# Nanobody edits at the interface with a Leptonema DUF6883 domain-containing protein

The target is a DUF6883 domain-containing protein from Leptonema.

Target sequence: MNSPAKLPYGDRARIDDSKITDYLLSLSHPVGSGKARFFLALGYDTESLKASLLSLAIAGEVVHHEVSPYGEKYVVDGTIVSPRSKEAYIRTVWIIDRGEKWPRLVTAHPQEAK

Starting nanobody, numbered sequentially rather than by an antibody scheme: QVQLQESGGGSVQPGGSLTLSCAASGYPLIVLNSGWFRQAPGKENEGVAAIDGVGRTITYADSVKGRFTISRDNAKDTVYLRMNSLKPEDTAIYYCASVLVNLPWNSGSVYWGQGTQVTVSS

Predicted complex (target, then binder):
Amino acid sequence: MNSPAKLPYGDRARIDDSKITDYLLSLSHPVGSGKARFFLALGYDTESLKASLLSLAIAGEVVHHEVSPYGEKYVVDGTIVSPRSKEAYIRTVWIIDRGEKWPRLVTAHPQEAK
Amino acid sequence: QVQLQESGGGSVQPGGSLTLSCAASGYPLIVLNSGWFRQAPGKENEGVAAIDGVGRTITYADSVKGRFTISRDNAKDTVYLRMNSLKPEDTAIYYCASVLVNLPWNSGSVYWGQGTQVTVSS
């Protein structure tokens, strides 16, 4: 009874466009450039990556749940199918901030399945 | 969950046109790959047209290429099928269907509308 199987309110999940344009698809980002290389190689642009990550918020599996003074963090894993029809197993991190209901994306990266 | 509501079916003479609409609710349309399927009397259900969540990948059955156009309006959460040059063999119940963009059409997780009748006859 510790963690839900699915992200709470995953169908209301939010992704700031800047998280995608300035981080996940930014080749110049000092931390995110490896992630950008990965997603761009799969053929993603801003809209298609947003669609896949929001779909993962709905259908993905919660593999870790953590409570803190600032809210609740959820790690949600699952498979995406890229614009180039490649499957990839992705780890996403979502936060429901204290006092809020809707999860927001923190990060996403490839993950080894299992 | 997703609900899909078709409209725009009816009767038309050969060579005529109809436009079908499918209104989606529950999920934003961007997370759904959507399509149209049809079932004629005595025949198996067949795919007619499909469009991905962002509108970039579009496929058609060979029998409708050049006559039918699928499109989407994400602001209205609506998928359309414009059907031109209709033939008697296009007579069928047309179903709107959607699946999450990360799932295949054969996943068992497809959402279906109730269907709308299209009849092409003199």

None of these nanobodies has been made or assayed, and all structures and binding effects are predictions.

## CDR1 and CDR3 at the target's helical surface

Trial 1 introduces p.Ile30Pro into the binder's CDR1, and the variant scores far below the starting design. Ile30 rests against Ala51 in a target helix, whereas the proline variant cannot be placed reliably on the target. Proline shortens the hydrophobic side chain and restricts the backbone, so lost packing and a distorted loop are both plausible causes. The edit is dropped.

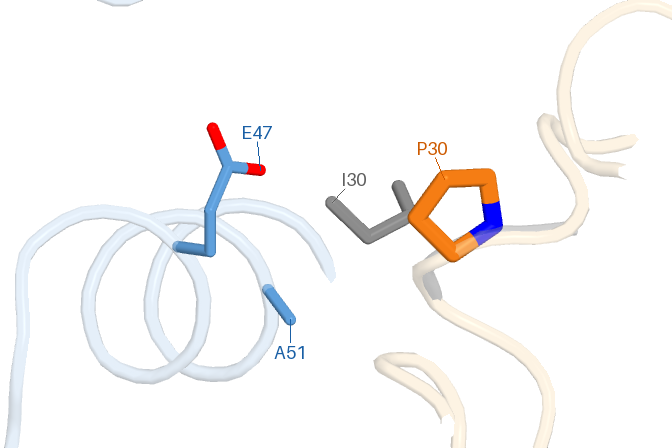
The p.Ile30Pro variant is overlaid on the earlier design's pose near target Glu47 and Ala51, with the old side chain gray, the new one orange and target residues blue. These views use one predicted model apiece and draw its polar contacts as dashes; the text follows the consensus of the predictions, so the two can differ.

Trial 2 combines p.Ile30Tyr with p.Asn102Trp in CDR3, and the predicted effect is strongly negative. In the starting design, binder Asn102 hydrogen bonds to the side chains of target Ser52 and Ser55 and to the backbone of Ser52 and Val81, and it lies against Ile80. The variant has no dependable binding geometry. Tryptophan probably cannot reproduce this compact polar network, although the tyrosine may also contribute. Neither edit is kept.

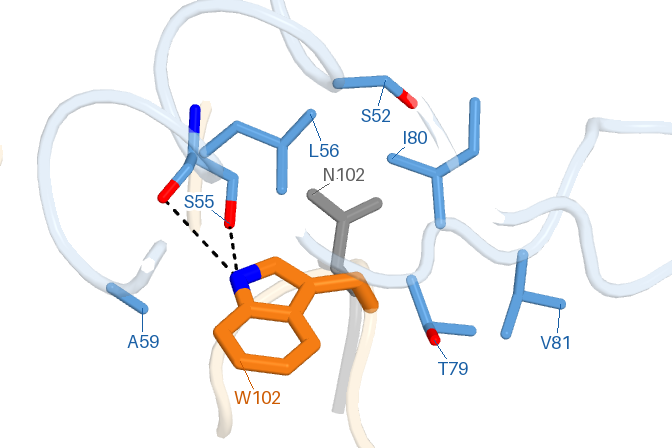
The p.Asn102Trp edit is shown with target Ser52, Ser55, Ile80 and Val81.

With p.Val31Tyr in trial 3, the modelled interface deteriorates sharply. Binder Val31 sits against target Leu54 and Ser55, and after the substitution the nanobody's placement becomes uncertain. A phenol ring may be too large for a position so close to the helix. The starting design remains the best design so far.

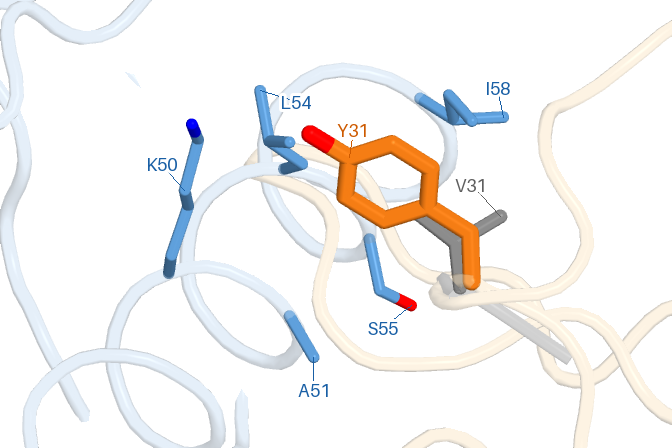
The p.Val31Tyr variant is overlaid on the earlier design's pose beside target Ala51, Leu54, Ser55 and Ile58.

## CDR2 and CDR3 across the target's loop, helix and strand residues

Trial 4 makes p.Pro104Arg in CDR3, and predicted affinity is higher. Binder Pro104 has no consistent partner, while Arg104 forms a salt bridge with Glu87 on a target strand. Elsewhere, binder Val31 gains contact with target Ile58 as binder Leu100 loses it, and binder Asn102 settles against target Ser52 but gives up its hydrogen bond to the Val81 backbone. Pairing a long, positive side chain with the carboxylate is the likeliest source of the gain, though removing proline may also let the loop adjust. The edit is carried forward.

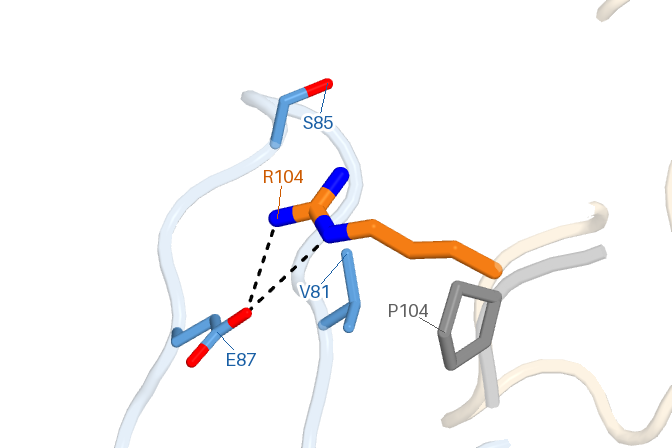
The p.Pro104Arg edit appears with target Val81, Ser85 and Glu87.

In trial 5, p.Leu100Met and p.Asn102Arg together score below the best design so far. Binder Leu100 only grazes target Ser55 and Ala59 at this stage, and methionine makes fuller contact, with Ser55 and Ile58. Binder Arg102, however, loses the asparagine's hydrogen bonds to the two target serines and merely skims the surrounding surface. That loss probably outweighs any benefit from methionine, and both edits are discarded.

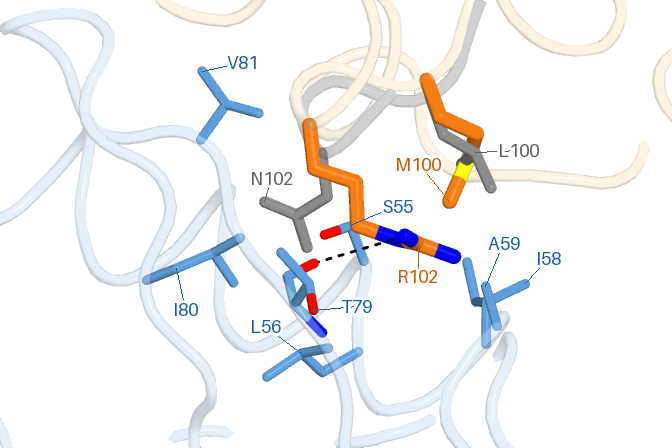
The p.Asn102Arg and p.Leu100Met edits are drawn among target Ser55, Ile58, Ala59, Ile80 and Val81.

Trial 6, with p.Val54Pro and p.Arg56Leu in CDR2, is predicted to be deleterious. Binder Val54 contacts target Glu47, and proline extends this to Ser48 and Ala51. Binder Arg56 forms a salt bridge with Asp45 in a target loop, which the uncharged leucine only brushes. The broader packing appears not to compensate for the lost charge pair, although the two effects cannot be separated. CDR2 stays as it was.

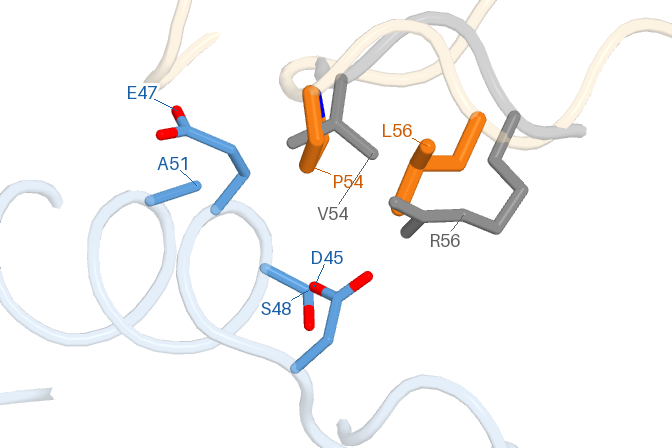
The p.Val54Pro and p.Arg56Leu edits are shown with target Asp45, Glu47, Ser48 and Ala51.

The pair p.Arg56Tyr and p.Asn102Tyr in trial 7 has a large negative predicted effect. The edits replace both the charged partner of target Asp45 and the small amide that bonds to target Ser52 and Ser55, and no trustworthy arrangement of the complex emerges. Disturbing two polar anchors at once could account for the size of the drop. Neither tyrosine is retained.

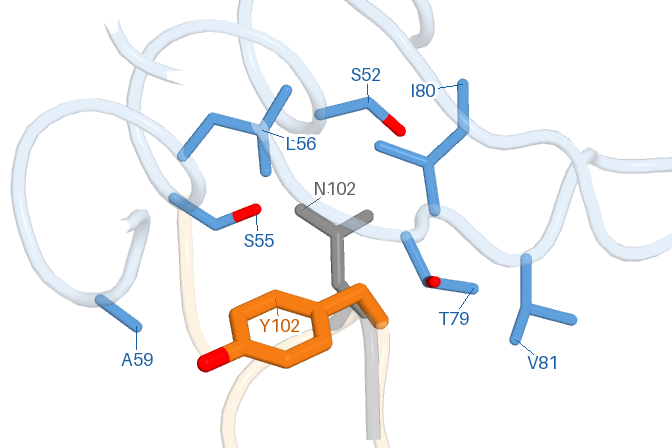
The p.Asn102Tyr edit appears among target Ser52, Ser55, Leu56, Ile80 and Val81.

Trial 8 introduces p.Val101Trp, which scores far below the best design so far. Binder Val101 lies against target Ala51, while the tryptophan variant's position is too uncertain to assign contacts. There is probably too little room for an indole between CDR3 and the helix, and valine stays.

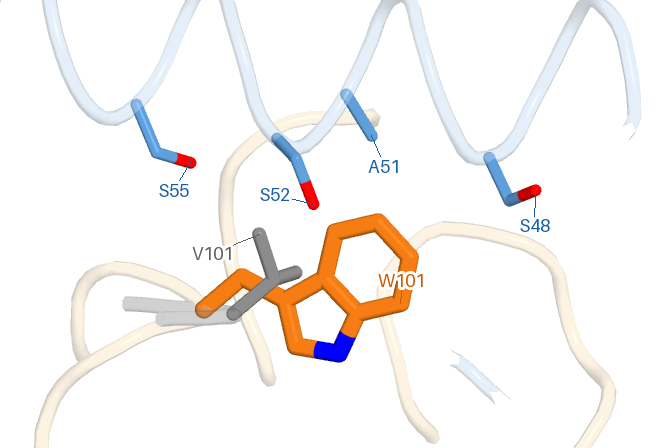
The p.Val101Trp edit is drawn with target Ser48, Ala51, Ser52 and Ser55.

## The interface rim near target Ala59 and Asp11

In trial 9, p.Leu103Tyr and p.Asn106Ser are made together, and the modelled interface improves. Binder Leu103 has no lasting contact, but Tyr103 reaches target Ala59, and binder Arg104 gains packing against target Val81. Binder position 106 has no consistent partner as either asparagine or serine. An aromatic ring covering the alanine methyl group is a plausible explanation, but an indirect contribution from the serine cannot be excluded. Both edits are carried forward.

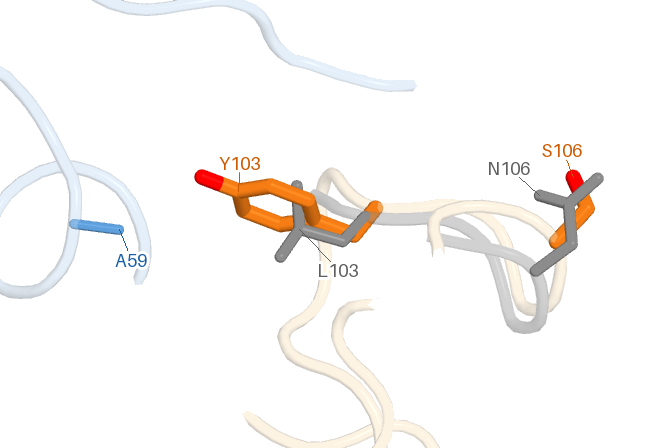
The p.Leu103Tyr and p.Asn106Ser edits are shown with target Ala59.

Trial 10 pairs p.Gly26Ile in CDR1 with p.Ser109Asn in CDR3, a combination predicted to be beneficial. Binder residue 26 makes only glancing contact with target Asp11 before and after, and binder residue 109 has no regular partner in either form. The contacts do not explain the gain. Both edits become part of the best design so far.

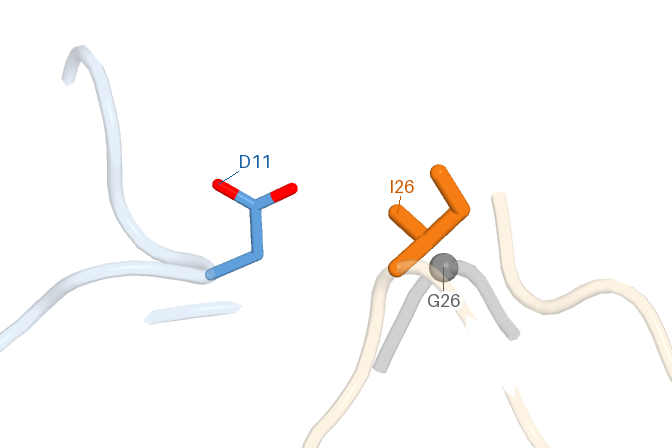
The p.Gly26Ile edit appears beside target Asp11.

## The helical face from target Ala51 to Ala59

Predicted affinity is much lower with p.Leu100Val in trial 11. In the best design so far, binder Leu100 again rests against target Ile58, whereas the valine variant yields no reliable placement. Valine is also hydrophobic, but it is shorter and branches next to the backbone, so it may fail to reach Ile58 or may alter the loop's shape. Leucine is retained.

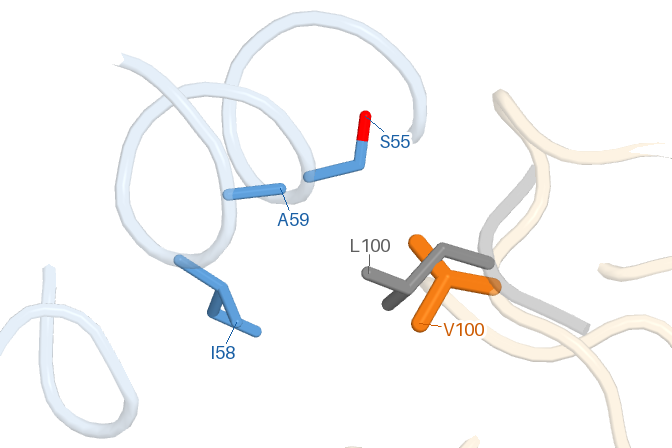
The p.Leu100Val edit is shown with target Ser55, Ile58 and Ala59.

Trial 12 makes p.Tyr103Arg, and the predicted effect is negative. Where the tyrosine lies against target Ala59, arginine has only marginal contact with Ala59 and Val81. Packing is also lost between binder Tyr27 and target Asp11, and between binder Leu100 and target Ile58. A flexible, charged side chain seems less suited than a ring to this nonpolar spot, and the edit is dropped.

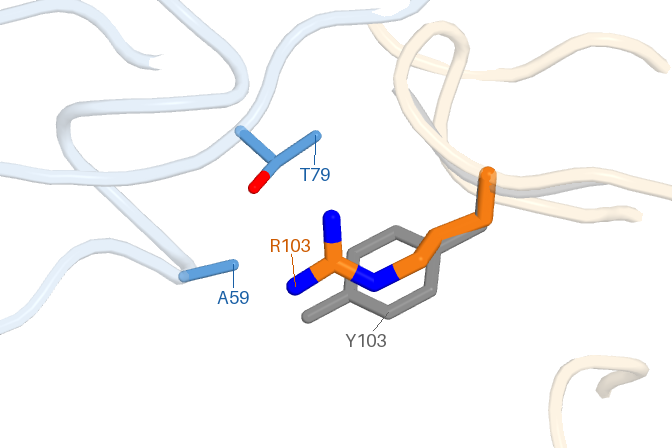
The p.Tyr103Arg edit is drawn with target Ala59 and Thr79.

With p.Ile30Trp and p.Val101Thr in trial 13, the modelled interface deteriorates greatly. Both original binder residues contact target Ala51, and neither replacement does: Trp30 lies against target Lys50, while Thr101 hydrogen bonds to target Ser55 through its backbone and side chain. Binder Asn102 adds a bond from its own backbone to Ser55 but loses its bonds to target Ser52, and binder Val31 loses contact with target Ile58. The new hydrogen bonds apparently do not repay the lost packing and the disturbed Ser52 network. Neither edit can be blamed alone, and neither is kept.

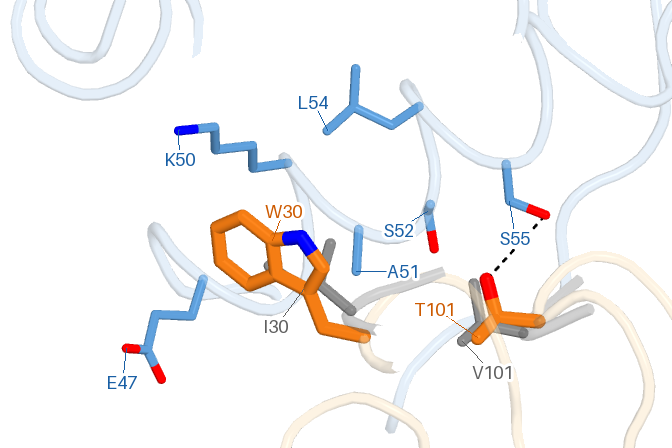
The p.Val101Thr and p.Ile30Trp edits appear with target Lys50, Ala51, Ser52 and Ser55.

The p.Leu100Gln edit of trial 14 is predicted to be strongly deleterious. Glutamine exchanges the leucine's contact with target Ile58 for a hydrogen bond to target Ser55, and binder Tyr27 loses its packing against target Asp11. Together with the valine result, this suggests that position 100 needs both reach and nonpolar character. Leucine again stays.

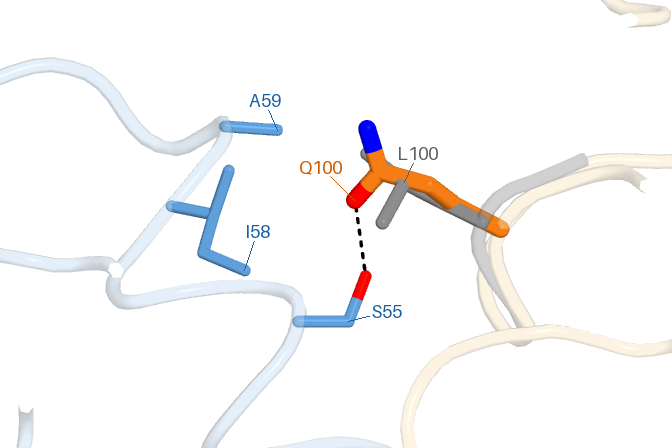
The p.Leu100Gln edit is shown beside target Ser55, Ile58 and Ala59.

## The strand surface at target Ser85 and Glu87

Trial 15 restores two starting residues through p.Ile26Gly and p.Arg104Pro, and it scores far below the best design so far. Binder Arg104 by now hydrogen bonds to the backbone of target Ser85 as well as pairing with Glu87, and proline does neither. Binder Asn102 regains its bond to the target Val81 backbone, while binder residue 26 still only grazes target Asp11. Given trial 4, losing the arginine probably explains much of the drop, though the glycine may add to it. Both reversions are discarded.

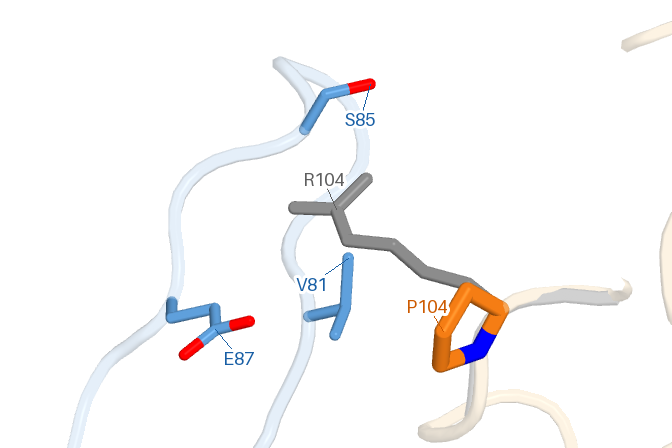
The p.Arg104Pro edit is drawn with target Val81, Ser85 and Glu87.

In trial 16, p.Tyr103Trp and p.Arg104Ser give a much lower predicted affinity. Despite its larger ring, binder Trp103 only brushes target Ala59. Binder Ser104, short and uncharged, keeps neither the bond to target Ser85 nor the salt bridge with Glu87. Both losses may contribute, and the edits are not adopted.

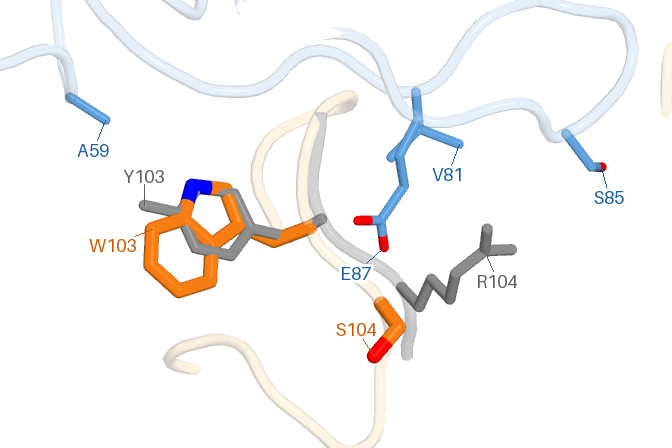
The p.Arg104Ser and p.Tyr103Trp edits appear with target Ala59, Val81, Ser85 and Glu87.

## The whole interface

The best design overall comes from trial 10 and carries p.Gly26Ile, p.Leu103Tyr, p.Pro104Arg, p.Asn106Ser and p.Ser109Asn. It scores far above the starting design, and its interface is predicted with confidence.

Final nanobody sequence: QVQLQESGGGSVQPGGSLTLSCAASIYPLIVLNSGWFRQAPGKENEGVAAIDGVGRTITYADSVKGRFTISRDNAKDTVYLRMNSLKPEDTAIYYCASVLVNYRWSSGNVYWGQGTQVTVSS

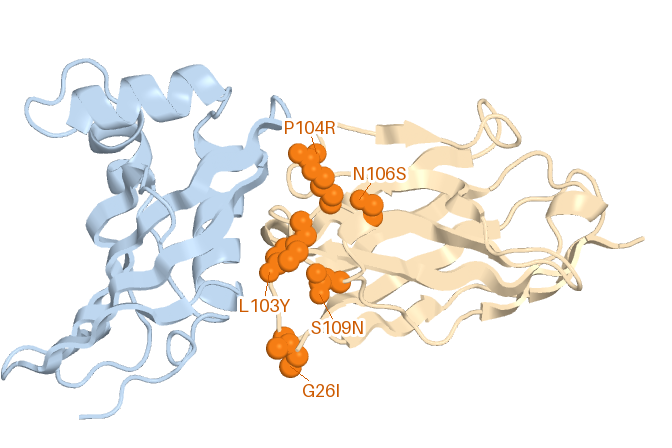
The whole final complex shows the target in pale blue and the binder in pale orange, with side chains that differ from the start as orange spheres.

The predictions favor a binder that covers the target's helical face with closely fitting hydrophobic side chains. Binder Ile30 and Val101 meet target Ala51, binder Val31 meets target Leu54, Ser55 and Ile58, and binder Leu100 reaches target Ile58. Around them, binder Tyr27 lies against target Asp11 and Ile58, and binder Val54 against target Glu47 and Ser48. At binder position 103, tyrosine is favored over arginine for covering target Ala59.

The favored polar anchors are a small amide at binder position 102, bonded to target Ser52 and Ser55, and long, positive side chains at binder positions 56 and 104, paired with target Asp45 and Glu87 respectively. The evidence is most direct for Arg104, because Arg56 and Asn102 change only alongside other edits. Binder Ile26, Ser106 and Asn109 belong to favorable pairs of edits but have no clear role in the contacts.

The predictions disfavor proline at binder position 30, large aromatics at 31 and 101, and a shorter or polar residue at 100. On the weaker evidence of paired edits, they also disfavor bulky replacements at 30 and 102 and the removal of either arginine. New packing or an extra hydrogen bond to target Ser55 is not expected to help when it costs the established hydrophobic fit or a polar anchor.